User: The target is a SnoaL-like domain protein from Bacillota.

Target sequence: MTHTDIAKALVGTFVSGDVAVAEASALPSYKQHNLNFGDCRDAFVAAVKGLQEAPVKTTLKTVRSFEDGEYVVLHSIVNFAGSGDQVALDVFRFEDDKIAEHWDNVANVVAPNPSGHT

Starting nanobody binder: QVQLQESGGGLVQAGGSLRLSCAASGSISSFETLGWYRQAPGKQRELVAVIIGESTLYADSVKGRFTISRDNAKNTVYLQMDSLRPEDTAVYYCNARESPYVPEAYWGQGTQVTVSS

Co-folded model of the target and the binder:
């Protein structure tokens, strides 16, 4: 599934720091709906560069993924630069072979928690 | 650990073709990410092409002219470069990463490609 691989490659740049992959996988006009990120591909690239400068490395693991038409959803556990584990759901919309738009919902992993699950 | 060695670079006239090879010292079948990068003098290293799982990504500047491929039986990654331009002149590096989610990558030593006008 071609779109899923590209979406995984994009979020993987938070770990690898390979901004060239981000520039190849997303449109310059990339629309960002995460309130903590700036709009456009340049803001994403700046975030990647910032994480690479941090003393603690970011980790990311995709638990599962879904693809339907031009949309991909990734379910991941991420820890941005040692800030703590978060459960993330990321939705990407594609135009052709490029990511055009992104939404997410993120929750901090806490222990103990009412369900006992993350 | 895997070691990567590029070959096939050289001098070519604009409009010509070259095929680069990247031989791995071990199996590449388990590597999810295999790619080619290039660095021109005074510039930062940039992506040329990468295989990620079943997909390929190309830099916009090479799309339609370059083709990346892998041969797991020969533990080799190829870059077919057609319609070469002087701006393609660079040292080309092979790269491998077990998955997009690991920080560690393996790099080759590089092979020079020079495209004369």
């Amino acid at each position: 599934m071609t779109h899923t691989d590209i979406a995984k490659a994009l979020v993987g740049t938070f770990v690898s720091g390979d901004v060239a992959v981000a520039e190849a996988s997303a449109l310059p006009s990339y629309k960002q709906h995460n309130l903590n990120f700036g709009d456009c591909r340049d803001a994403f690239v700046a975030a990647v560069k910032g994480l690479q400068e941090a003393p603690v490395k970011t980790t990311l693991k995709t638990v599962r993924s879904f693809e339907d038409g031009e949309y991909v959803v990734l379910h991941s556990i991420v820890n941005f630069a040692g800030s703590g584990d978060q459960v993330a759901l990321d939705v990407f919309r594609f135009e052709d072979d490029k990511i055009a738009e992104h939404w997410d919902n993120v929750a901090n992993v806490v222990a103990p928690n009412p369900s006992g699950h993350t | 650990q895997v070691q990567l060695q590029e070959s096939g670079g050289g001098l070519v006239q604009a409009g010509g073709s070259l095929r680069l090879s990247c031989a791995a010292s071990g199996s590449i079948s388990s590597f999810e990410t295999l790619g080619w990068y290039r660095q021109a003098p005074g510039k930062q290293r940039e992506l040329v092409a990468v295989i990620i799982g079943e997909s390929t990504l190309y830099a916009d500047s090479v799309k339609g002219r370059f083709t990346i491929s892998r041969d797991n039986a020969k533990n080799t990654v190829y870059l077919q470069m057609d319609s070469l331009r002087p701006e393609d002149t660079a040292v080309y590096y092979c790269n491998a990463r077990e998955s997009p989610y690991v920080p560690e990558a393996y790099w080759g030593q590089g092979t020079q490609v020079t495209v004369s006008s």

Expert: All structures and binding effects here are computed from modelled interfaces, with nothing measured.

User: Numbering each chain sequentially, does P100V in the binder's CDR3 reduce binding?

Expert: No, it is predicted to increase it. P100 only grazes the target's K8, A9 and G12, whereas valine rests against K8 and A9. Its branched, nonpolar side chain probably fits this helix surface better. P100V enters the running best.

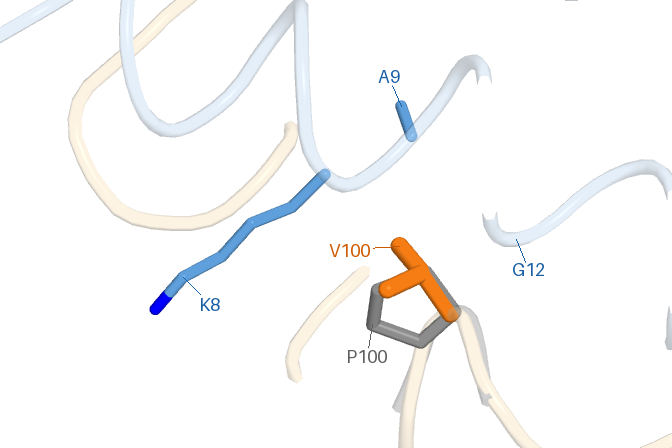
P100V beside the target's K8, A9 and G12, with the old side chain gray, the new one orange and target residues blue. The close-ups each come from a single predicted structure, whose polar contacts are dashed; only those that persist from model to model count as bonds in the text.

User: What would you expect from S55D in CDR2?

Expert: Expect much weaker binding. S55 lies against the target's D5, hydrogen bonding to it and to the backbone of target T2. With aspartate, the model finds no reliable binding arrangement, plausibly because it brings a negative charge up against D5. Serine stays.

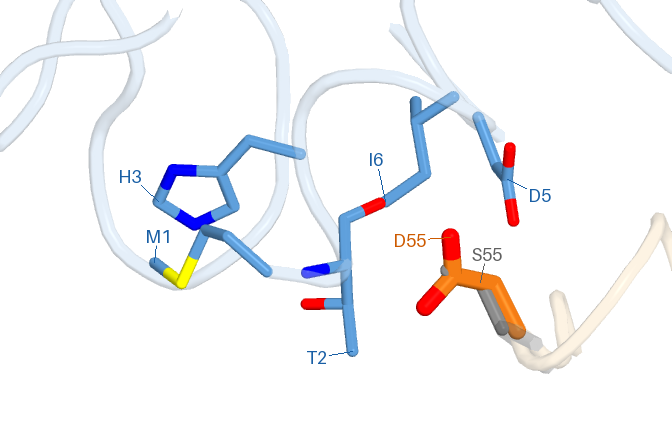
S55D near the target's T2, D5 and I6.

User: What is the net effect of L57N, also in CDR2?

Expert: A large predicted loss. L57 leans on the target's A24 and S25, and the asparagine variant has no convincing docked position. A polar amide is probably a poor replacement for leucine's hydrophobic contact, so leucine remains.

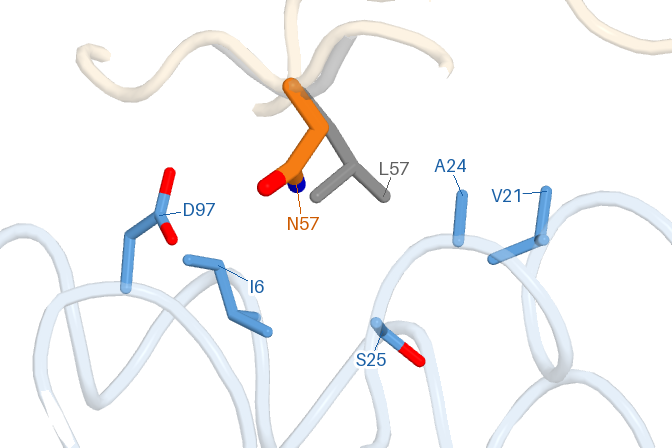
L57N laid onto the earlier design's pose, near the target's I6, A24 and S25.

User: Would the S55A variant bind less well than the running best?

Expert: No, it is predicted to bind better. Alanine gives up serine's hydrogen bonds and nestles against the target's T2 and I6, suggesting that a small nonpolar group suits this spot. The gain comes even though binder D60 loses its salt bridge to target K98 and binder E32 nears the like-charged target D5. S55A is carried forward.

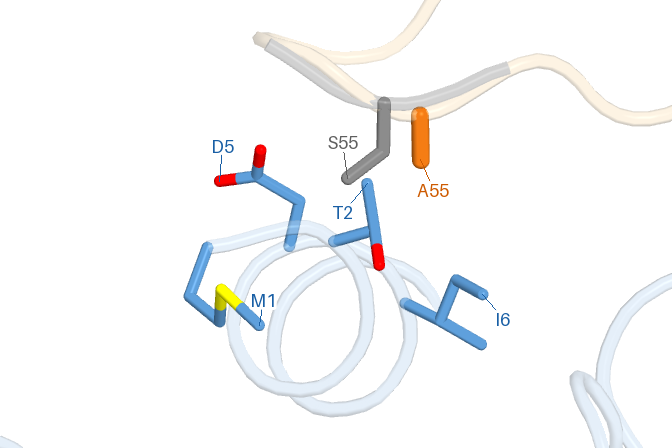
S55A beside the target's T2, D5 and I6.

User: Does S30D in CDR1 reduce binding?

Expert: No, predicted binding holds. Neither residue makes a lasting contact with the target. The salt bridge from binder D60 to target K98 returns without a clear benefit, and the running best keeps serine.

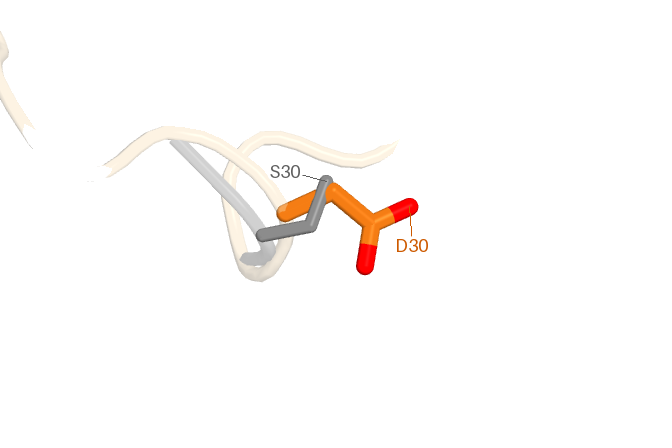
S30D, with no target residue close enough to be drawn.

User: What would you expect from E32D in CDR1 together with Y101I in CDR3?

Expert: Expect far weaker binding. E32 forms a salt bridge with the target's K8, which the shorter aspartate does not reach. Y101 spreads across the target's K8, V11, G12, L60 and T62 and hydrogen bonds to T62, while isoleucine retains only L60. Binder V100 picks up target G12 and the D60 bridge reappears, apparently too little to compensate. Either substitution could contribute to the loss, and neither is kept.

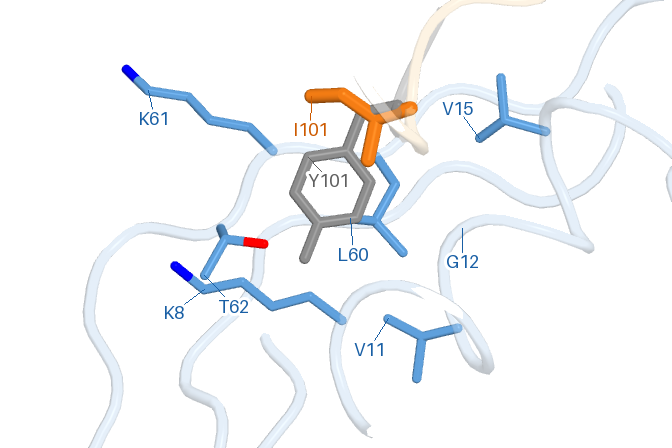
Y101I near the target's K8, V11, G12, L60 and T62.

User: What is the net effect of E54K in CDR2 with R97Y in CDR3?

Expert: A large net loss in predicted binding. E54 makes a backbone hydrogen bond to the target's D5 despite their like charges, and R97 just brushes the target's S16 and D18. Lysine might seem a better partner for D5, but this variant yields no trustworthy complex. The two effects cannot be separated, and both substitutions are dropped.

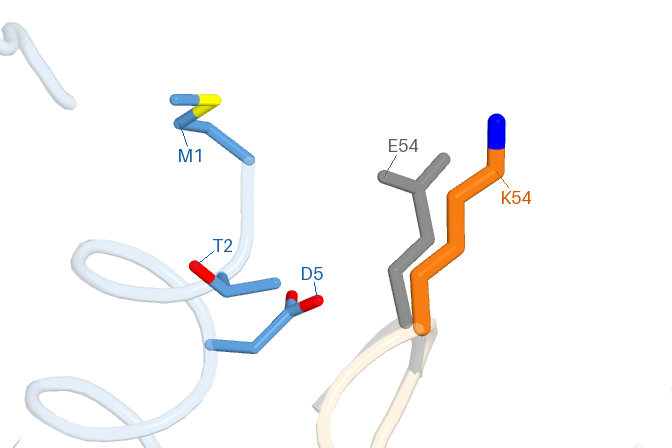
E54K laid onto the earlier design's pose, near the target's M1, T2 and D5.

User: Would a variant with L57F and R97T bind less well?

Expert: Yes, far less well, by prediction. Here L57 sits against the target's I6 and A24, and R97 skims S16 and D18; after the changes, the model cannot place the binder with confidence. Phenylalanine may be too bulky, or losing arginine may matter, or both. The running best is unchanged.

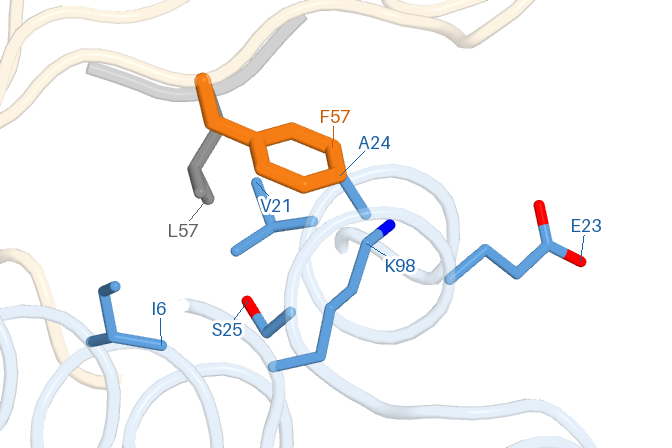
L57F laid onto the earlier design's pose, near the target's I6, V21 and A24.

User: Does E32S reduce binding?

Expert: Yes, the prediction is that it does. Serine removes the like-charge pairing with target D5 but also the salt bridge with target K8, and binder Y101 slips off the target's V11 and G12. Although the D60 bridge returns, glutamate's attraction to K8 seems worth more than its repulsion from D5 costs. E32 stays.

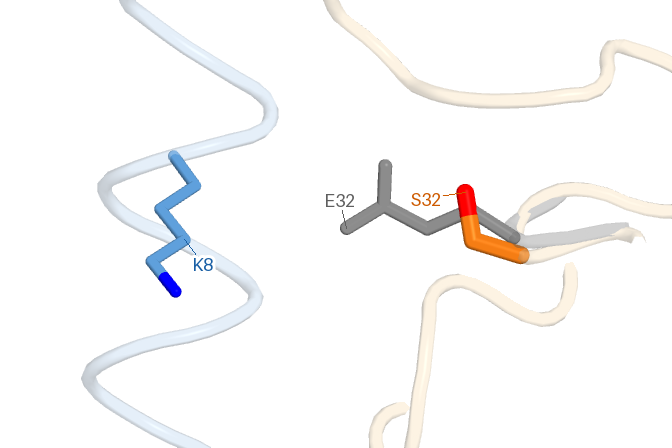
E32S beside the target's K8.

User: What would you expect from T33S in CDR1 plus I52V in CDR2?

Expert: Expect stronger binding, probably. Position 33 has no persistent target contact either way, and V52 touches the target's A9 just as I52 does. Each side chain shrinks by a carbon, but the contacts do not explain the gain or show which substitution supplies it. Both join the running best.

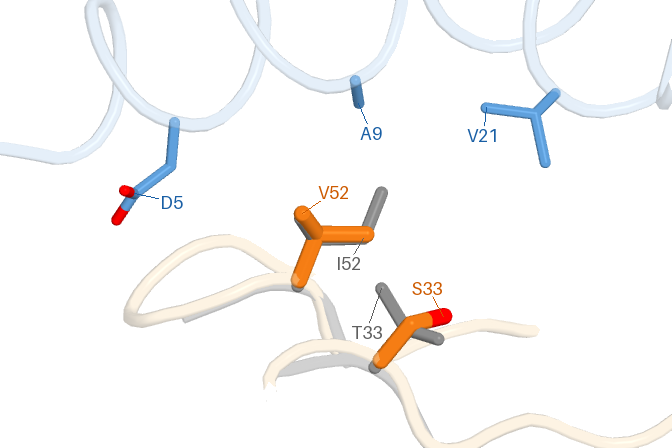
I52V and T33S, with the target's D5, A9 and V21.

User: What is the net effect of Y101I on its own?

Expert: A net loss in modelled binding. Isoleucine again touches only the target's L60, giving up tyrosine's broad contact and its hydrogen bond to target T62. Binder E32 also loses its bridge to target K8. Hydrophobicity alone seems insufficient here, so tyrosine stays.

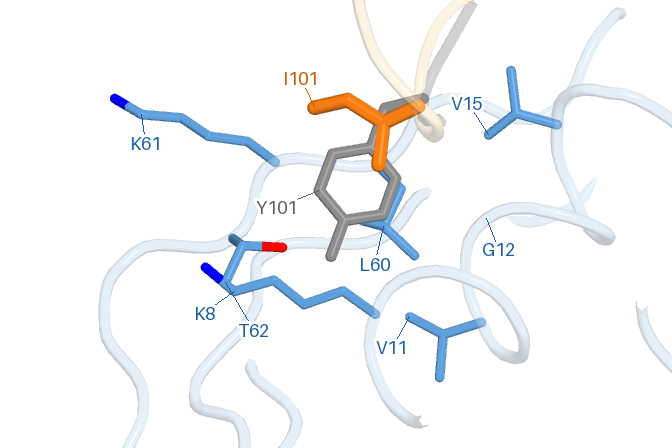
Y101I alone, near the target's K8, V11, G12, L60 and T62.

User: Would the R97A variant bind less well?

Expert: Yes, it is predicted to. Arginine's light touch on the target's S16 and D18 disappears with alanine. So faint a contact hardly explains the loss, though a positive charge near D18 may help, or arginine may support the CDR3 loop. R97 is retained.

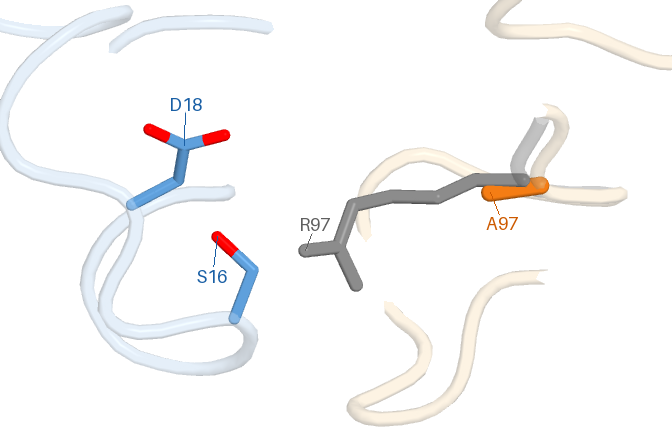
R97A near the target's S16 and D18.

User: Does G53Q in CDR2 reduce binding?

Expert: Yes, it lowers predicted binding. Glutamine presses against the target's D5, which glycine scarcely meets. However, binder E32 loses its K8 salt bridge along with its proximity to D5, and binder E54 loses a hydrogen bond to the backbone of target M1. The added bulk probably displaces neighboring contacts, so glycine remains.

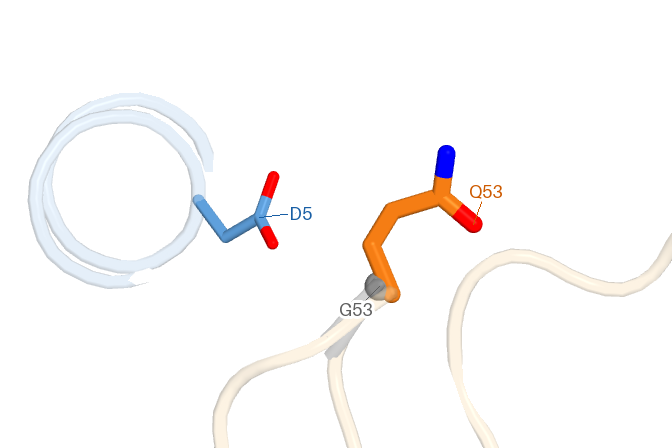
G53Q beside the target's D5.

User: What would you expect from P103A in CDR3?

Expert: Expect roughly unchanged binding. Proline rests on the target's V15 and K57, while alanine only skims V15 and S16. That packing appears to contribute little, but with no gain the running best keeps proline.

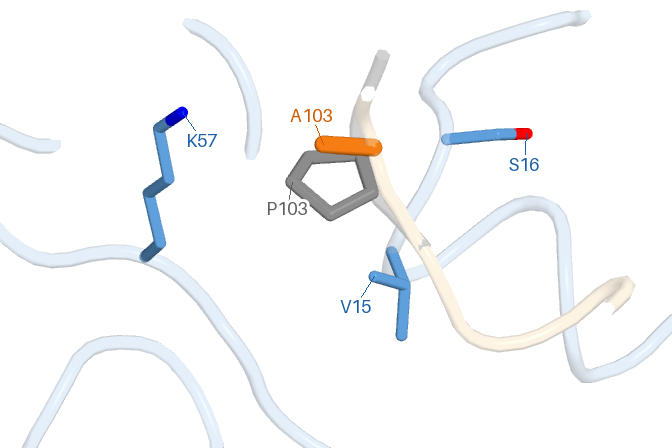
P103A near the target's V15, S16 and K57.

User: What is the net effect of Y101V with P103M?

Expert: A predicted net loss. Methionine preserves proline's contacts with the target's V15 and K57, but valine holds only target L60 out of tyrosine's whole patch, and binder E32's bridge to K8 goes. The contacts point toward position 101, though this pair alone cannot establish that. Neither is adopted.

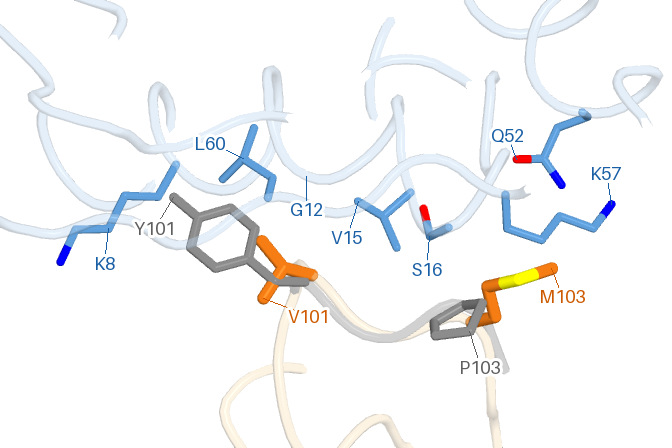
Y101V and P103M near the target's K8, V15, K57 and L60.

User: Would a variant with R97N and V100Y bind less well?

Expert: Yes, much less well in the predictions. Asparagine loses arginine's faint contact with the target's S16 and D18. Y100 touches the target's K8 and A9 as valine does, but binder E32 and Y101 both lose hold of K8. The larger ring may crowd that lysine, although R97N could share the responsibility. Both are discarded.

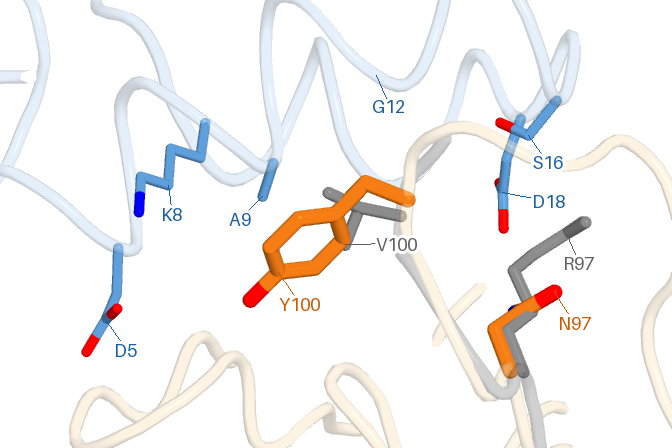
V100Y and R97N near the target's K8, A9, S16 and D18.

User: Does Y101V by itself reduce binding?

Expert: Yes, computed binding falls, so it needs no help from P103M to cause a loss. Valine reaches only the target's L60, the hydrogen bond to target T62 is gone, and binder E32 draws away from K8 and D5. Like isoleucine, it seems too short to span the patch, and tyrosine stays.

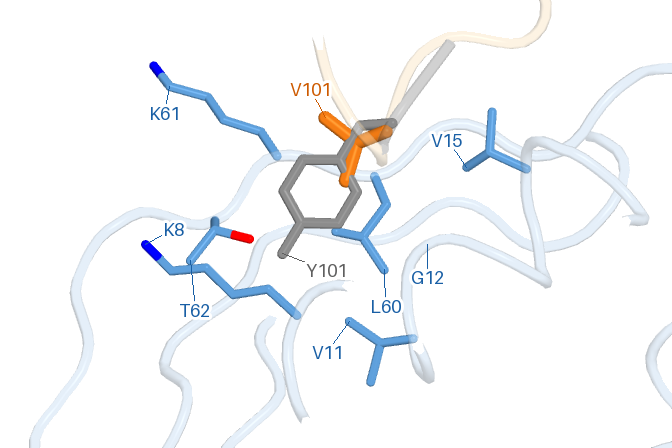
Y101V near the target's K8, V11, G12, L60 and T62.

User: What would you expect from Y101R?

Expert: Expect much weaker binding. Despite its length, arginine also keeps only the target's L60, and binder E32 again leaves K8 and D5. It lacks tyrosine's aromatic face and brings a positive charge near target K8, which may explain why it fares worse than the aliphatic replacements. It is not kept.

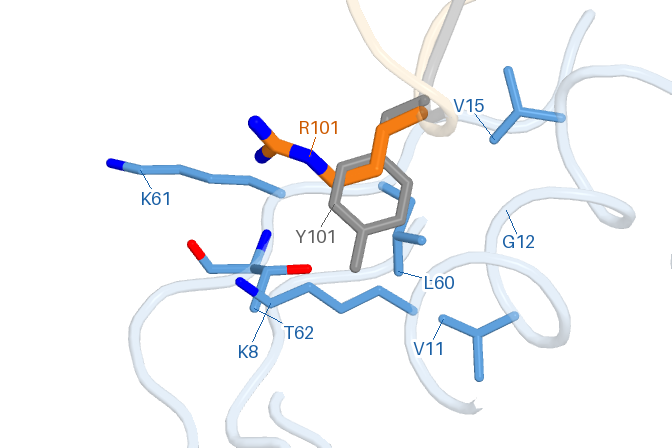
Y101R near the target's K8, V11, G12, L60 and T62.

User: Which design is best overall, and what does this target want?

Expert: The best carries T33S, I52V, S55A and P100V, and is predicted to bind far better than the start, with a confidently modelled interface.

Final sequence: QVQLQESGGGLVQAGGSLRLSCAASGSISSFESLGWYRQAPGKQRELVAVIVGEATLYADSVKGRFTISRDNAKNTVYLQMDSLRPEDTAVYYCNARESVYVPEAYWGQGTQVTVSS

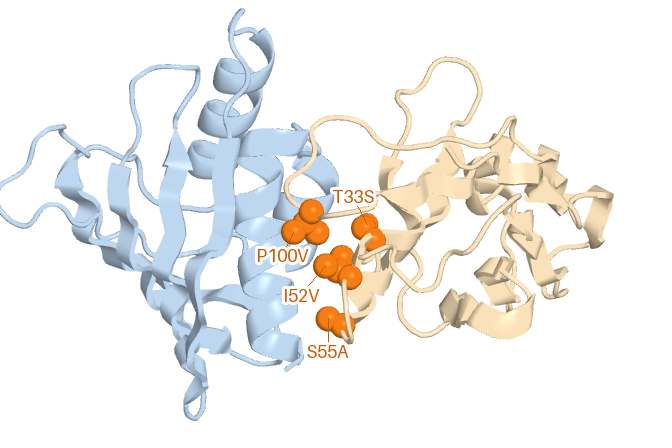
The final complex, with the target pale blue, the binder pale orange and side chains that differ from the start as orange spheres.

The predictions favor compact nonpolar binder residues along the target's first helix: A55 against T2 and I6, V100 against K8 and A9, and L57 between I6 and A24. V52, beside A9, is favored as a pair with S33. They also favor tyrosine at 101, spanning from that helix to target L60 and T62, glutamate at 32 to pair with target K8, glycine at 53 and arginine at 97.

In the framework, binder Y37 hydrogen bonds to target D18, L47 meets target A20, and D60 pairs with target K98, though no variant changes these residues. Binder positions 30 and 103 tolerate aspartate and alanine, respectively.

The predictions argue against aspartate at 55, asparagine at 57, glutamine's bulk at 53, shortening the side chains at 32 or 97, and replacing the ring at 101 with an aliphatic or positively charged group.